Designing a nanobody against TusA

The target is the sulfurtransferase TusA: MKKIFEKKRNILDLRGLYCPDVVSSLRKTMRNIKNGDIILVISDDISIKQDIQYFCNFMGHNILDYHDKYIPFRYLLKRGSSTIT
The starting nanobody, numbered straight along its chain: QVQLVETGGGSVQAGDSLTLSCAASERIERFGYIGWYRQVPGKEREPVAALYIRSGGTNYADSVEGRFTISRDNAKNTMYLRMSSLKPEDTAVYYCAAVVPLSSGELKVYWGQGTQVTVSS

Computed backbone of the complex, before any changes:
């Protein structure tokens, strides 16, 4: 049996949230994980894609993948340094 | 091309307040986000504060939260960083930034020239 399906994952569920709560939630979550850690963000609101993009650009995080064609929308983020590239 | 000009830097004592201004050559409503960064010589620029234009959300570095406030005046095409309870550790060159989404989906970052803030104990 592969342990990948049993791994604890960092998940931020934003369904039912509206801005500015999205950015505050992202910041709090990223502060509590290590550089290089992966988090899955879940949403019903297509407009948060831009918030995620800007937040990651400002903080120096990476968007590894996303699925934004069907609800729930999902974004896979990697925590990076605070330095902007 | 977006041009940004910072003003309001200077030398102050610990505990003082300063407000930095950043005048933009474009309407602020056209940006994705606006922000402030700072740089100590020999170190990389670090994020200080951001204002996300569409959402109105803000983000602050942990070291400045509760002390600094980013804001804007759309009529003047100007953004601000109000800095209170200043500490010697806040000494840096402060840069404003404006970030514009391109049609490709990439982000373009425009930088000001920077303004020095020096905080003495």
């Amino acid at each position: 049996m592969k342990k990948i399906f049993e791994k604890k994952r960092n998940i931020l569920d934003l369904r039912g949230l509206y801005c500015p709560d999205v950015v505050s939630s992202l910041r709090k979550t990223m502060r509590n994980i290590k550089n290089g850690d992966i988090i899955l963000v879940i949403s019903d609101d297509i407009s948060i894609k831009q918030d995620i993009q800007y937040f990651c650009n400002f903080m120096g995080h990476n968007i590894l993948d996303y699925h934004d064609k069907y609800i729930p929308f999902r974004y896979l983020l990697k925590r990076g340094s605070s330095t902007i590239t | 091309q977006v041009q940004l000009v910072e003003t309001g830097g200077g030398s102050v004592q610990a505990g003082d307040s300063l407000t930095l201004s950043c005048a933009a050559s474009e309407r602020i409503e056209r940006f994705g986000y606006i922000g402030w960064y700072r740089q100590v010589p020999g170190k990389e620029r670090e994020p200080v504060a951001a204002l996300y234009i569409r959402s109105g959300g803000t983000n602050y570095a942990d070291s400045v939260e509760g002390r600094f406030t980013i804001s804007r005046d759309n009529a003047k095409n100007t953004m601000y960083l109000r800095m209170s309870s200043l500490k010697p550790e806040d000494t840096a060159v402060y840069y404003c930034a404006a970030v514009v989404p391109l049609s490709s989906g990439e982000l373009k970052v425009y930088w000001g020239q920077g303004t020095q803030v020096t905080v003495s104990s």

No assay stands behind this document: every structure and every outcome in it is computed by a structure prediction model, not measured.

The starting nanobody is the first parent, meaning the best design so far. The first trial makes three mutations to it: G to R at position 32 and Y to L at position 33, both in CDR1, and N to T at position 59 in CDR2. In the parent, G32 only grazes the target's Y54. Y33 lies against Y54, N57 and F58 and hydrogen-bonds to N57 and to the backbone of F58. N59 touches V23, R27, F55 and F58, with a hydrogen bond to R27. In which direction does this set push predicted binding? Downward, and by a lot. The model finds no placement it trusts, so there are no new contacts to read. Giving up the polar groups of Y33 and N59 may contribute, but the trial can't separate the three. The parent stays.

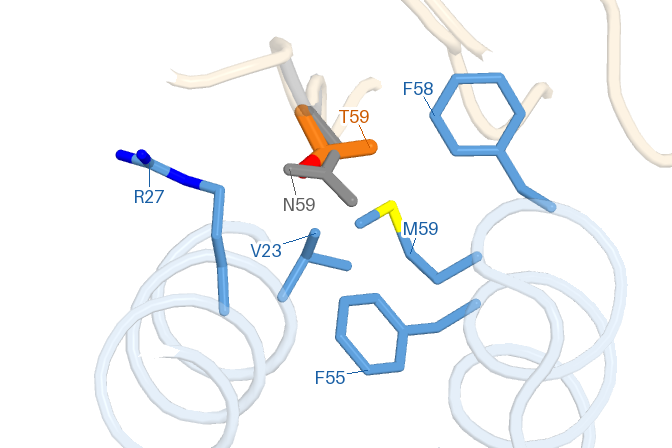
N59T, with the variant laid onto the earlier design's pose, near the target's V23, R27, F55, F58 and M59; the old side chain is gray, the new one orange and the target blue. These views use one predicted model apiece and draw its polar contacts as dashes; the discussion ignores those that don't recur across predictions.

Next come three mutations in or beside CDR2: A to P at position 50, Y to F at position 52 and S to P at position 55. A50 sits against the target's F58, Y52 against V23, Y54 and F55, and S55 against C19. How should this variant be ranked against the parent in predicted binding? Far below it. Again no reliable pose emerges. Proline stiffens a backbone, so the two new prolines may disturb the loop, though nothing here isolates them from Y52F. The parent is unchanged.

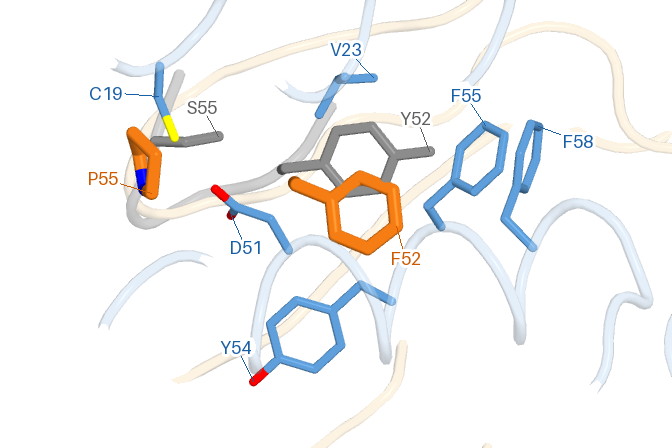
Y52F and S55P, with the variant laid onto the earlier design's pose, near the target's C19, V23, D51, Y54, F55 and F58.

Now a single mutation in CDR3: E to R at position 106. E106 has no lasting contact with the target. Does the variant retain less predicted affinity than the parent? No, it holds about the same. R106 has no lasting contact either, so even a full reversal of charge probably has little to act on here. The parent carries on without it.

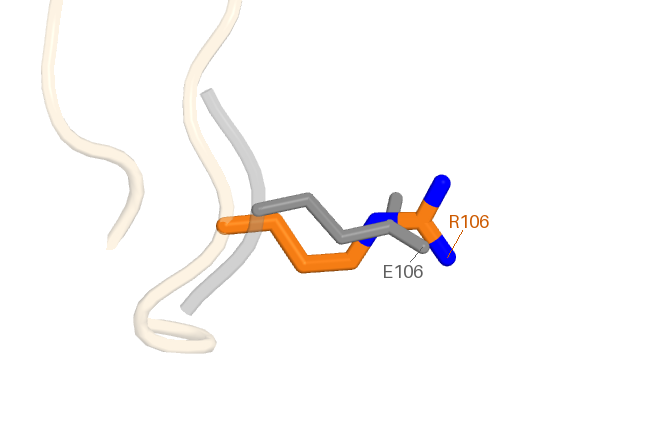
E106R, with no target residue close enough to be drawn.

The next trial combines Y to T at position 52 and S to N at position 55, both in CDR2, with L to I at position 107 in CDR3. Y52 covers V23, Y54 and F55 on the target, S55 touches C19, and L107 rests on Q53, Y54 and N57. Does this set help or harm predicted binding? It harms it. T52 keeps only Y54, N55 just brushes D51, and I107 keeps only N57. The likely reason is lost contact area, since threonine is much smaller than tyrosine, but the blame can't be divided. The parent stays.

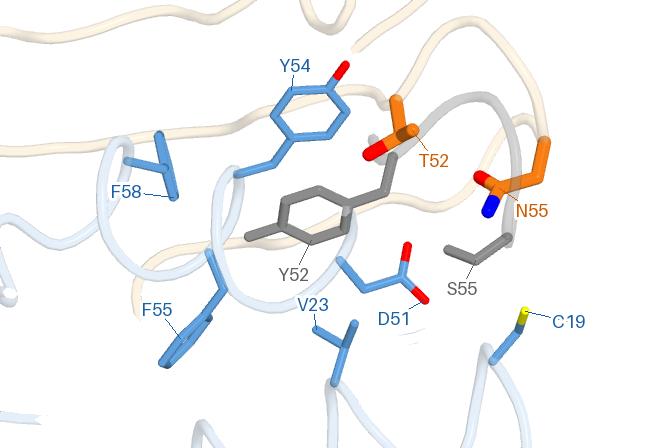
Y52T and S55N near the target's C19, V23, D51, Y54, F55 and F58.

Two positions return: Y to L at position 33 and N to I at position 59. As before, Y33 contacts Y54, N57 and F58 with two hydrogen bonds, and N59 contacts V23, R27, F55 and F58 with one to R27. In which direction do the two mutations push predicted binding? Downward. L33 still covers Y54 and F58 but loses N57 and both hydrogen bonds, which leucine's side chain can't form. I59 still covers V23, R27 and F55. The loss at 33 is a plausible cause, but the pair is untested apart. The parent holds.

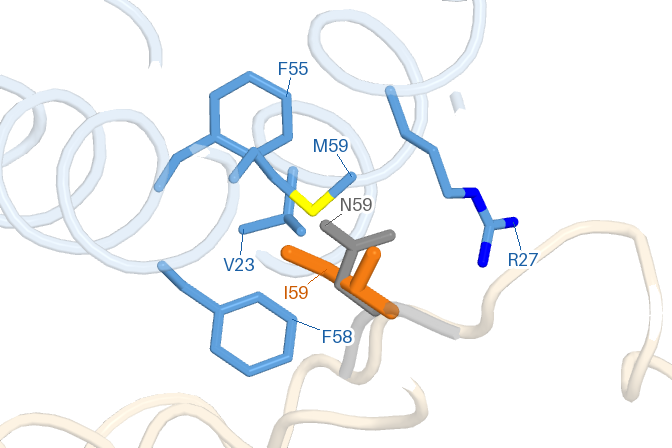
N59I near the target's V23, R27, F55, F58 and M59.

Three loops change together next: G to A at position 32 in CDR1, G to L at position 57 in CDR2 and L to Y at position 107 in CDR3. G32 skims the target's Y54, G57 skims P20, and L107 rests on Q53, Y54 and N57. How should this variant be ranked against the parent? Far below it, by prediction. The model offers no dependable pose. All three new side chains are larger, so crowding is a fair guess, without saying where. The parent remains.

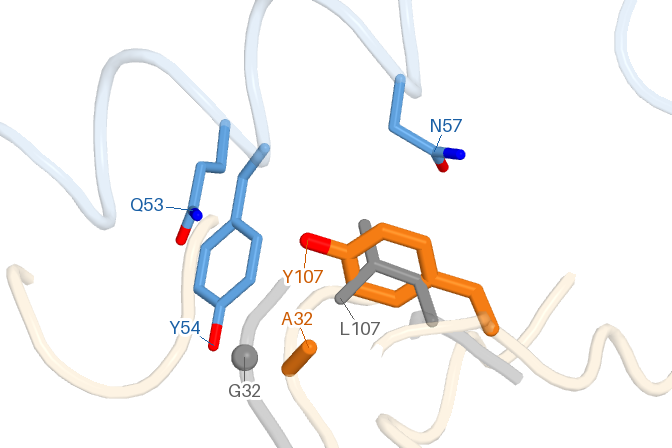
L107Y and G32A near the target's Q53, Y54 and N57.

Take position 32 by itself, G to P. The glycine in CDR1 makes only slight contact with Y54 on the target. Does the variant retain less predicted affinity than the parent? Yes, far less, and the model can't settle on a pose. Glycine is the smallest and most flexible residue, and proline is bulkier and stiffer, so the loop may no longer take its shape. The parent is kept.

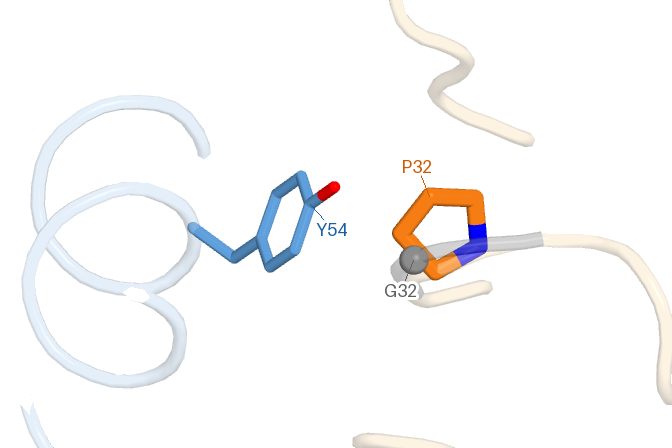
G32P near the target's Y54.

Another single mutation, this time in CDR2: Y to R at position 52. The tyrosine lies against the target's V23, Y54 and F55. Does the change help or harm predicted binding? It harms it badly, and no credible pose is left to inspect. A charged arginine is probably a poor neighbor for greasy V23 and F55. The parent stands.

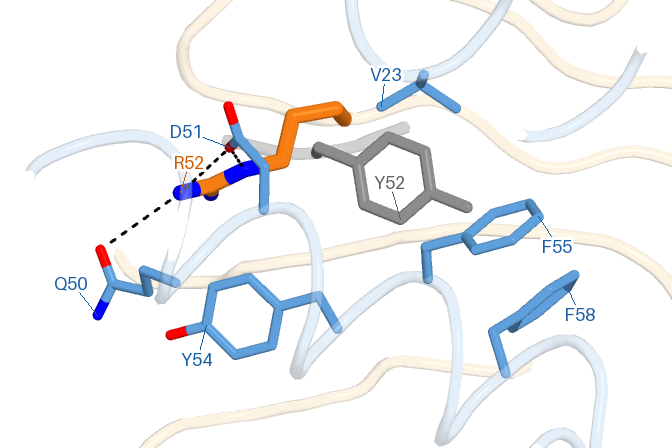
Y52R near the target's V23, Q50, D51, Y54, F55 and F58.

Back to CDR1, with G to D at position 32. The glycine, as noted, barely meets Y54. In which direction does the mutation push predicted binding? Sharply downward, once more without a pose to rely on. Aspartate adds both bulk and charge where there was no side chain, and either might be at fault. The parent is still the starting nanobody.

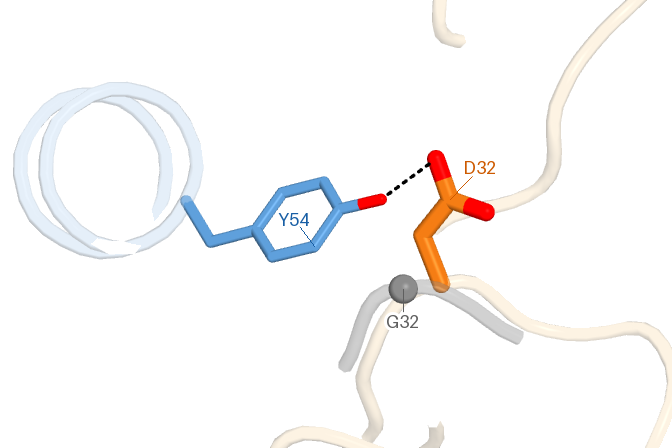
G32D near the target's Y54.

Now three mutations at familiar positions: Y to F at position 52, N to I at position 59 and E to R at position 106. Y52 touches V23, Y54 and F55; N59 touches V23, R27, F55 and F58 and hydrogen-bonds to R27; E106 touches nothing steadily. How should the variant be ranked against the parent? Above it, by prediction. F52 keeps its contacts and adds F58, while I59 trades F58 for M59 and gives up the hydrogen bond. More greasy surface facing a greasy patch is the likely reason. R106 still touches nothing, but F52 and I59 aren't separated. This variant becomes the parent.

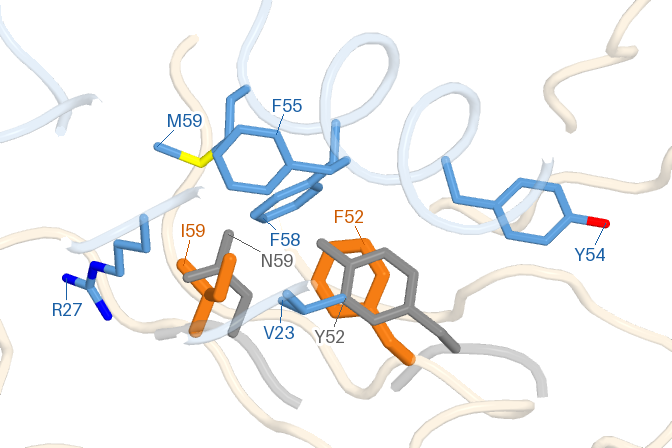
N59I and Y52F near the target's V23, R27, Y54, F55, F58 and M59.

From the new parent, the trial makes Y to F at position 33, F to M at position 52, and V to I at position 99 in CDR3. Y33 rests on Y54, N57 and F58 and hydrogen-bonds to N57; F52 covers V23, Y54, F55 and F58; V99 sits on Y54. Does the variant retain less predicted affinity than the parent? Yes, far less. F33 loses N57, M52 swaps F58 for D51, and I99 stays on Y54. Phenylalanine lacks the hydroxyl that tyrosine uses for hydrogen bonding, which may matter, but three mutations share the result. The parent stays.

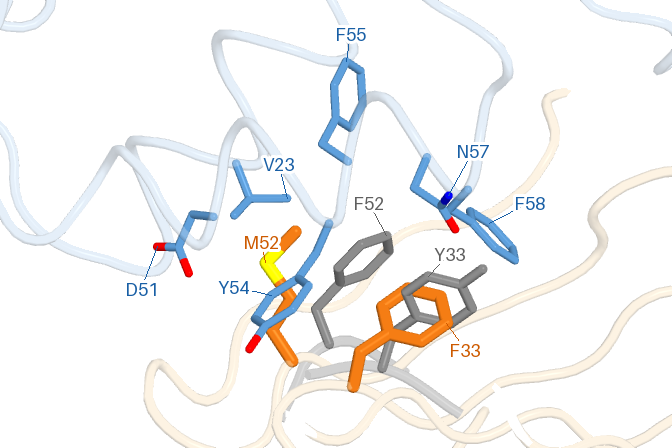
F52M and Y33F near the target's V23, D51, Y54, F55, N57 and F58.

Position 99 changes alone, V to F. The valine sits on the target's Y54. Does the mutation help or harm predicted binding? Neither, really. F99 leaves Y54 and comes only faintly near N57, while small gains and losses elsewhere seem to cancel out. The parent is unchanged.

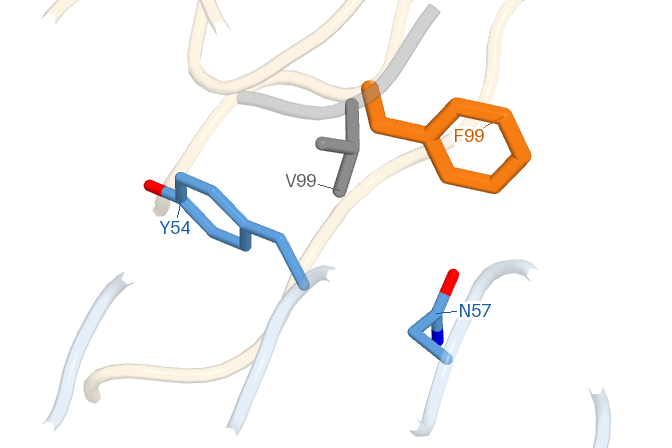
V99F near the target's Y54 and N57.

In CDR2, position 57 goes from G to S. The glycine has no lasting contact with the target. In which direction does the mutation push predicted binding? Upward. S57 now rests against V23, so a small side chain appears to fill space that glycine left open. Being a single mutation, it earns the credit. The variant is the new parent.

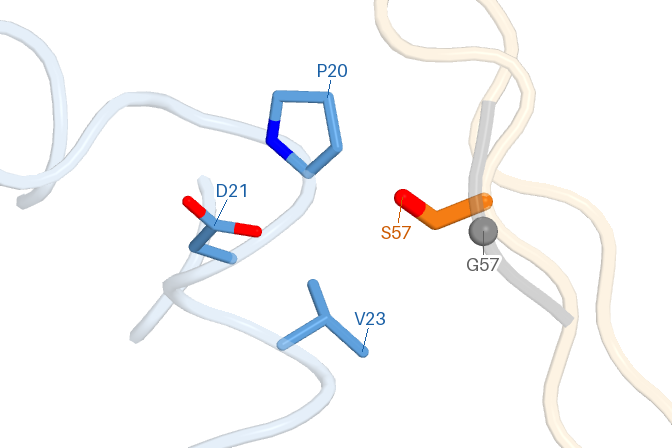
G57S near the target's P20, D21 and V23.

Three mutations follow: S to V at position 57, I to Y at position 59 and L to N at position 107. S57 touches V23; I59 touches V23, F55 and F58; L107 touches Q53, Y54 and N57. How should the variant be ranked against the parent? Far below it, by prediction. V57 reaches D21 as well as V23, but Y59 drops V23 and F55, and N107 keeps only Y54. Polar asparagine is probably a weak stand-in for leucine, though the shares are unknown. The parent holds.

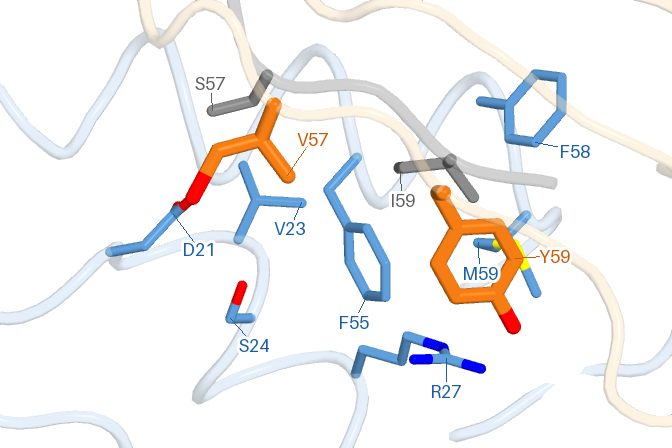
I59Y and S57V near the target's D21, V23, S24, R27, F55, F58 and M59.

A smaller set: S to A at position 57 and L to S at position 107. S57 rests on V23, and L107 on Q53, Y54 and N57. Does the variant retain less predicted affinity than the parent? Yes, it retains less. A57 still meets V23, while S107 hardly reaches even Y54. Serine is shorter and more polar than leucine, which makes 107 the likelier culprit, though not a proven one. The parent carries on.

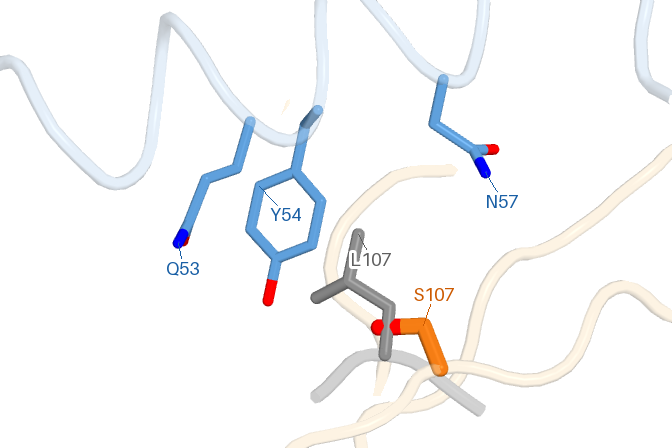
L107S near the target's Q53, Y54 and N57.

Next, S to A at position 55 in CDR2 and G to M at position 105 in CDR3. S55 grazes C19, and G105 hydrogen-bonds through its backbone to Q53. Does the pair help or harm predicted binding? It helps. M105 covers K49, Q53, I63 and Y66, though its backbone hydrogen bond is gone, and A55 only skims V23 and D51. A long, greasy side chain in place of none is the likely reason, but the two mutations aren't separated. This variant becomes the parent.

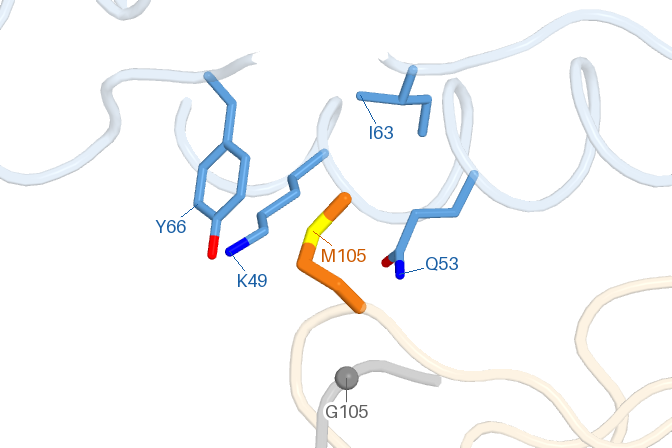
G105M, with the old binder laid onto the new pose, near the target's K49, Q53, I63 and Y66.

Still in CDR3, position 101 goes from P to F. The proline comes only lightly near Y54. In which direction does the mutation push predicted binding? Nowhere; it stays put. F101 lies against Q50, yet the extra contact brings no visible gain, and the contacts don't say why. The parent stays as it is.

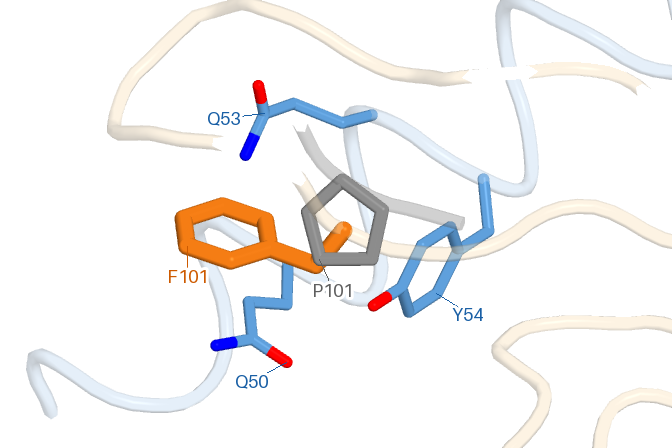
P101F near the target's Q50, Q53 and Y54.

Position 32 again, now G to N. The glycine just skims Y54. How should the variant be ranked against the parent? Far below it, by prediction, even though N32 packs against Y54 and hydrogen-bonds to it. The contacts don't explain the drop; a strained loop is one possibility. The parent remains.

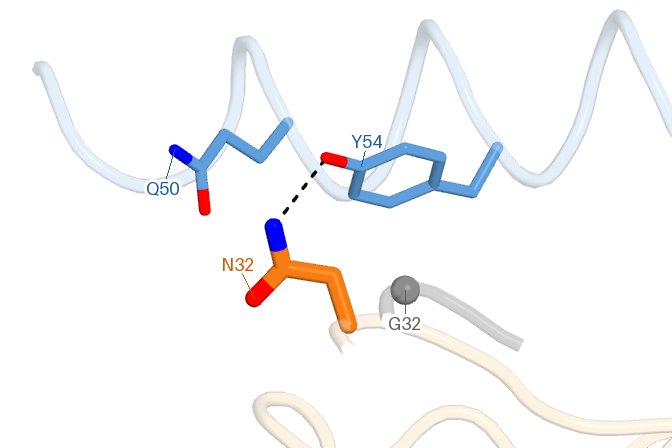
G32N near the target's Q50 and Y54.

The same glycine becomes S in the last trial. Its contact with Y54 is as slight as before. Does the variant retain less predicted affinity than the parent? Yes, it retains less, though the drop is smaller than with asparagine. S32 also packs on and hydrogen-bonds to Y54, while R54 in CDR2 loses its contacts with the target's S47. Even a small side chain seems unwelcome here.

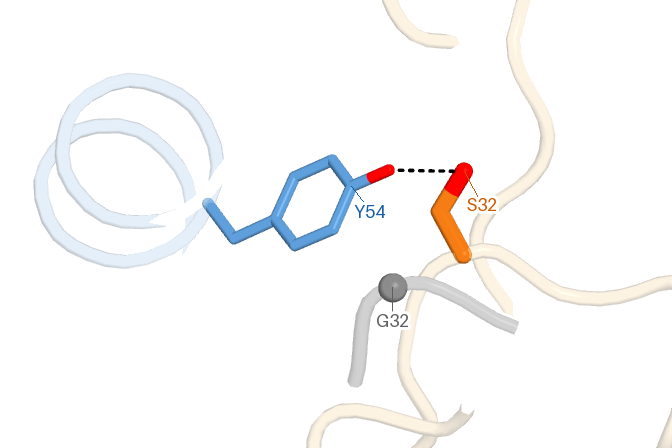
G32S near the target's Y54.

The overall best is therefore the parent that came from S55A and G105M, predicted to bind far better than the start: QVQLVETGGGSVQAGDSLTLSCAASERIERFGYIGWYRQVPGKEREPVAALFIRAGSTIYADSVEGRFTISRDNAKNTMYLRMSSLKPEDTAVYYCAAVVPLSSMRLKVYWGQGTQVTVSS

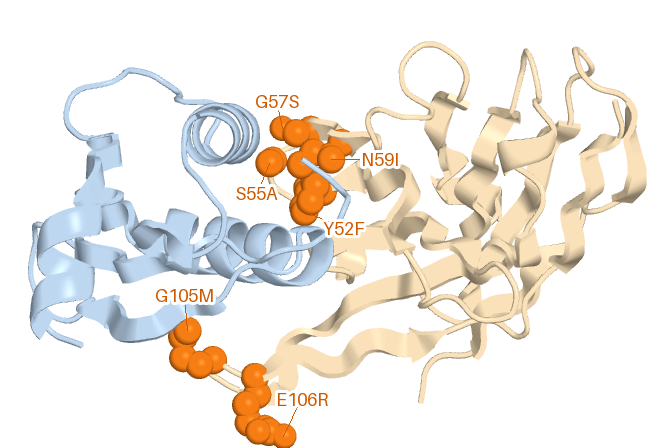
The whole final complex, with the target pale blue, the binder pale orange and the side chains that differ from the start as orange spheres.

What does this target want from a binder? The predictions favor a greasy, partly aromatic surface against V23, Y54, F55 and F58. At position 52 they favor an aromatic residue: arginine alone does great harm, and threonine and methionine appear only in losing sets. Isoleucine at 59 suits V23, F55 and M59, but its gain came alongside Y52F, and it also appears in one losing set.

Keep tyrosine at 33, which combines ring contacts with a hydrogen bond to N57, and leucine at 107; every set that replaced either one lost, though neither was tested alone. Position 57 favors a small serine. Position 105 appears to favor a long, greasy methionine, with some doubt because S55A came with it. Around the edge, D62 forms salt bridges with R27 and R31, and R54 with D51, so keeping those charges is sensible, although no trial mutated them.

Above all, leave glycine at 32. Proline, aspartate, asparagine and serine each lose there on their own, and a new hydrogen bond to Y54 rescues neither of the last two. Positions 99, 101 and 106 tolerated the single mutations tried, so they offer freedom but, so far, no predicted gain.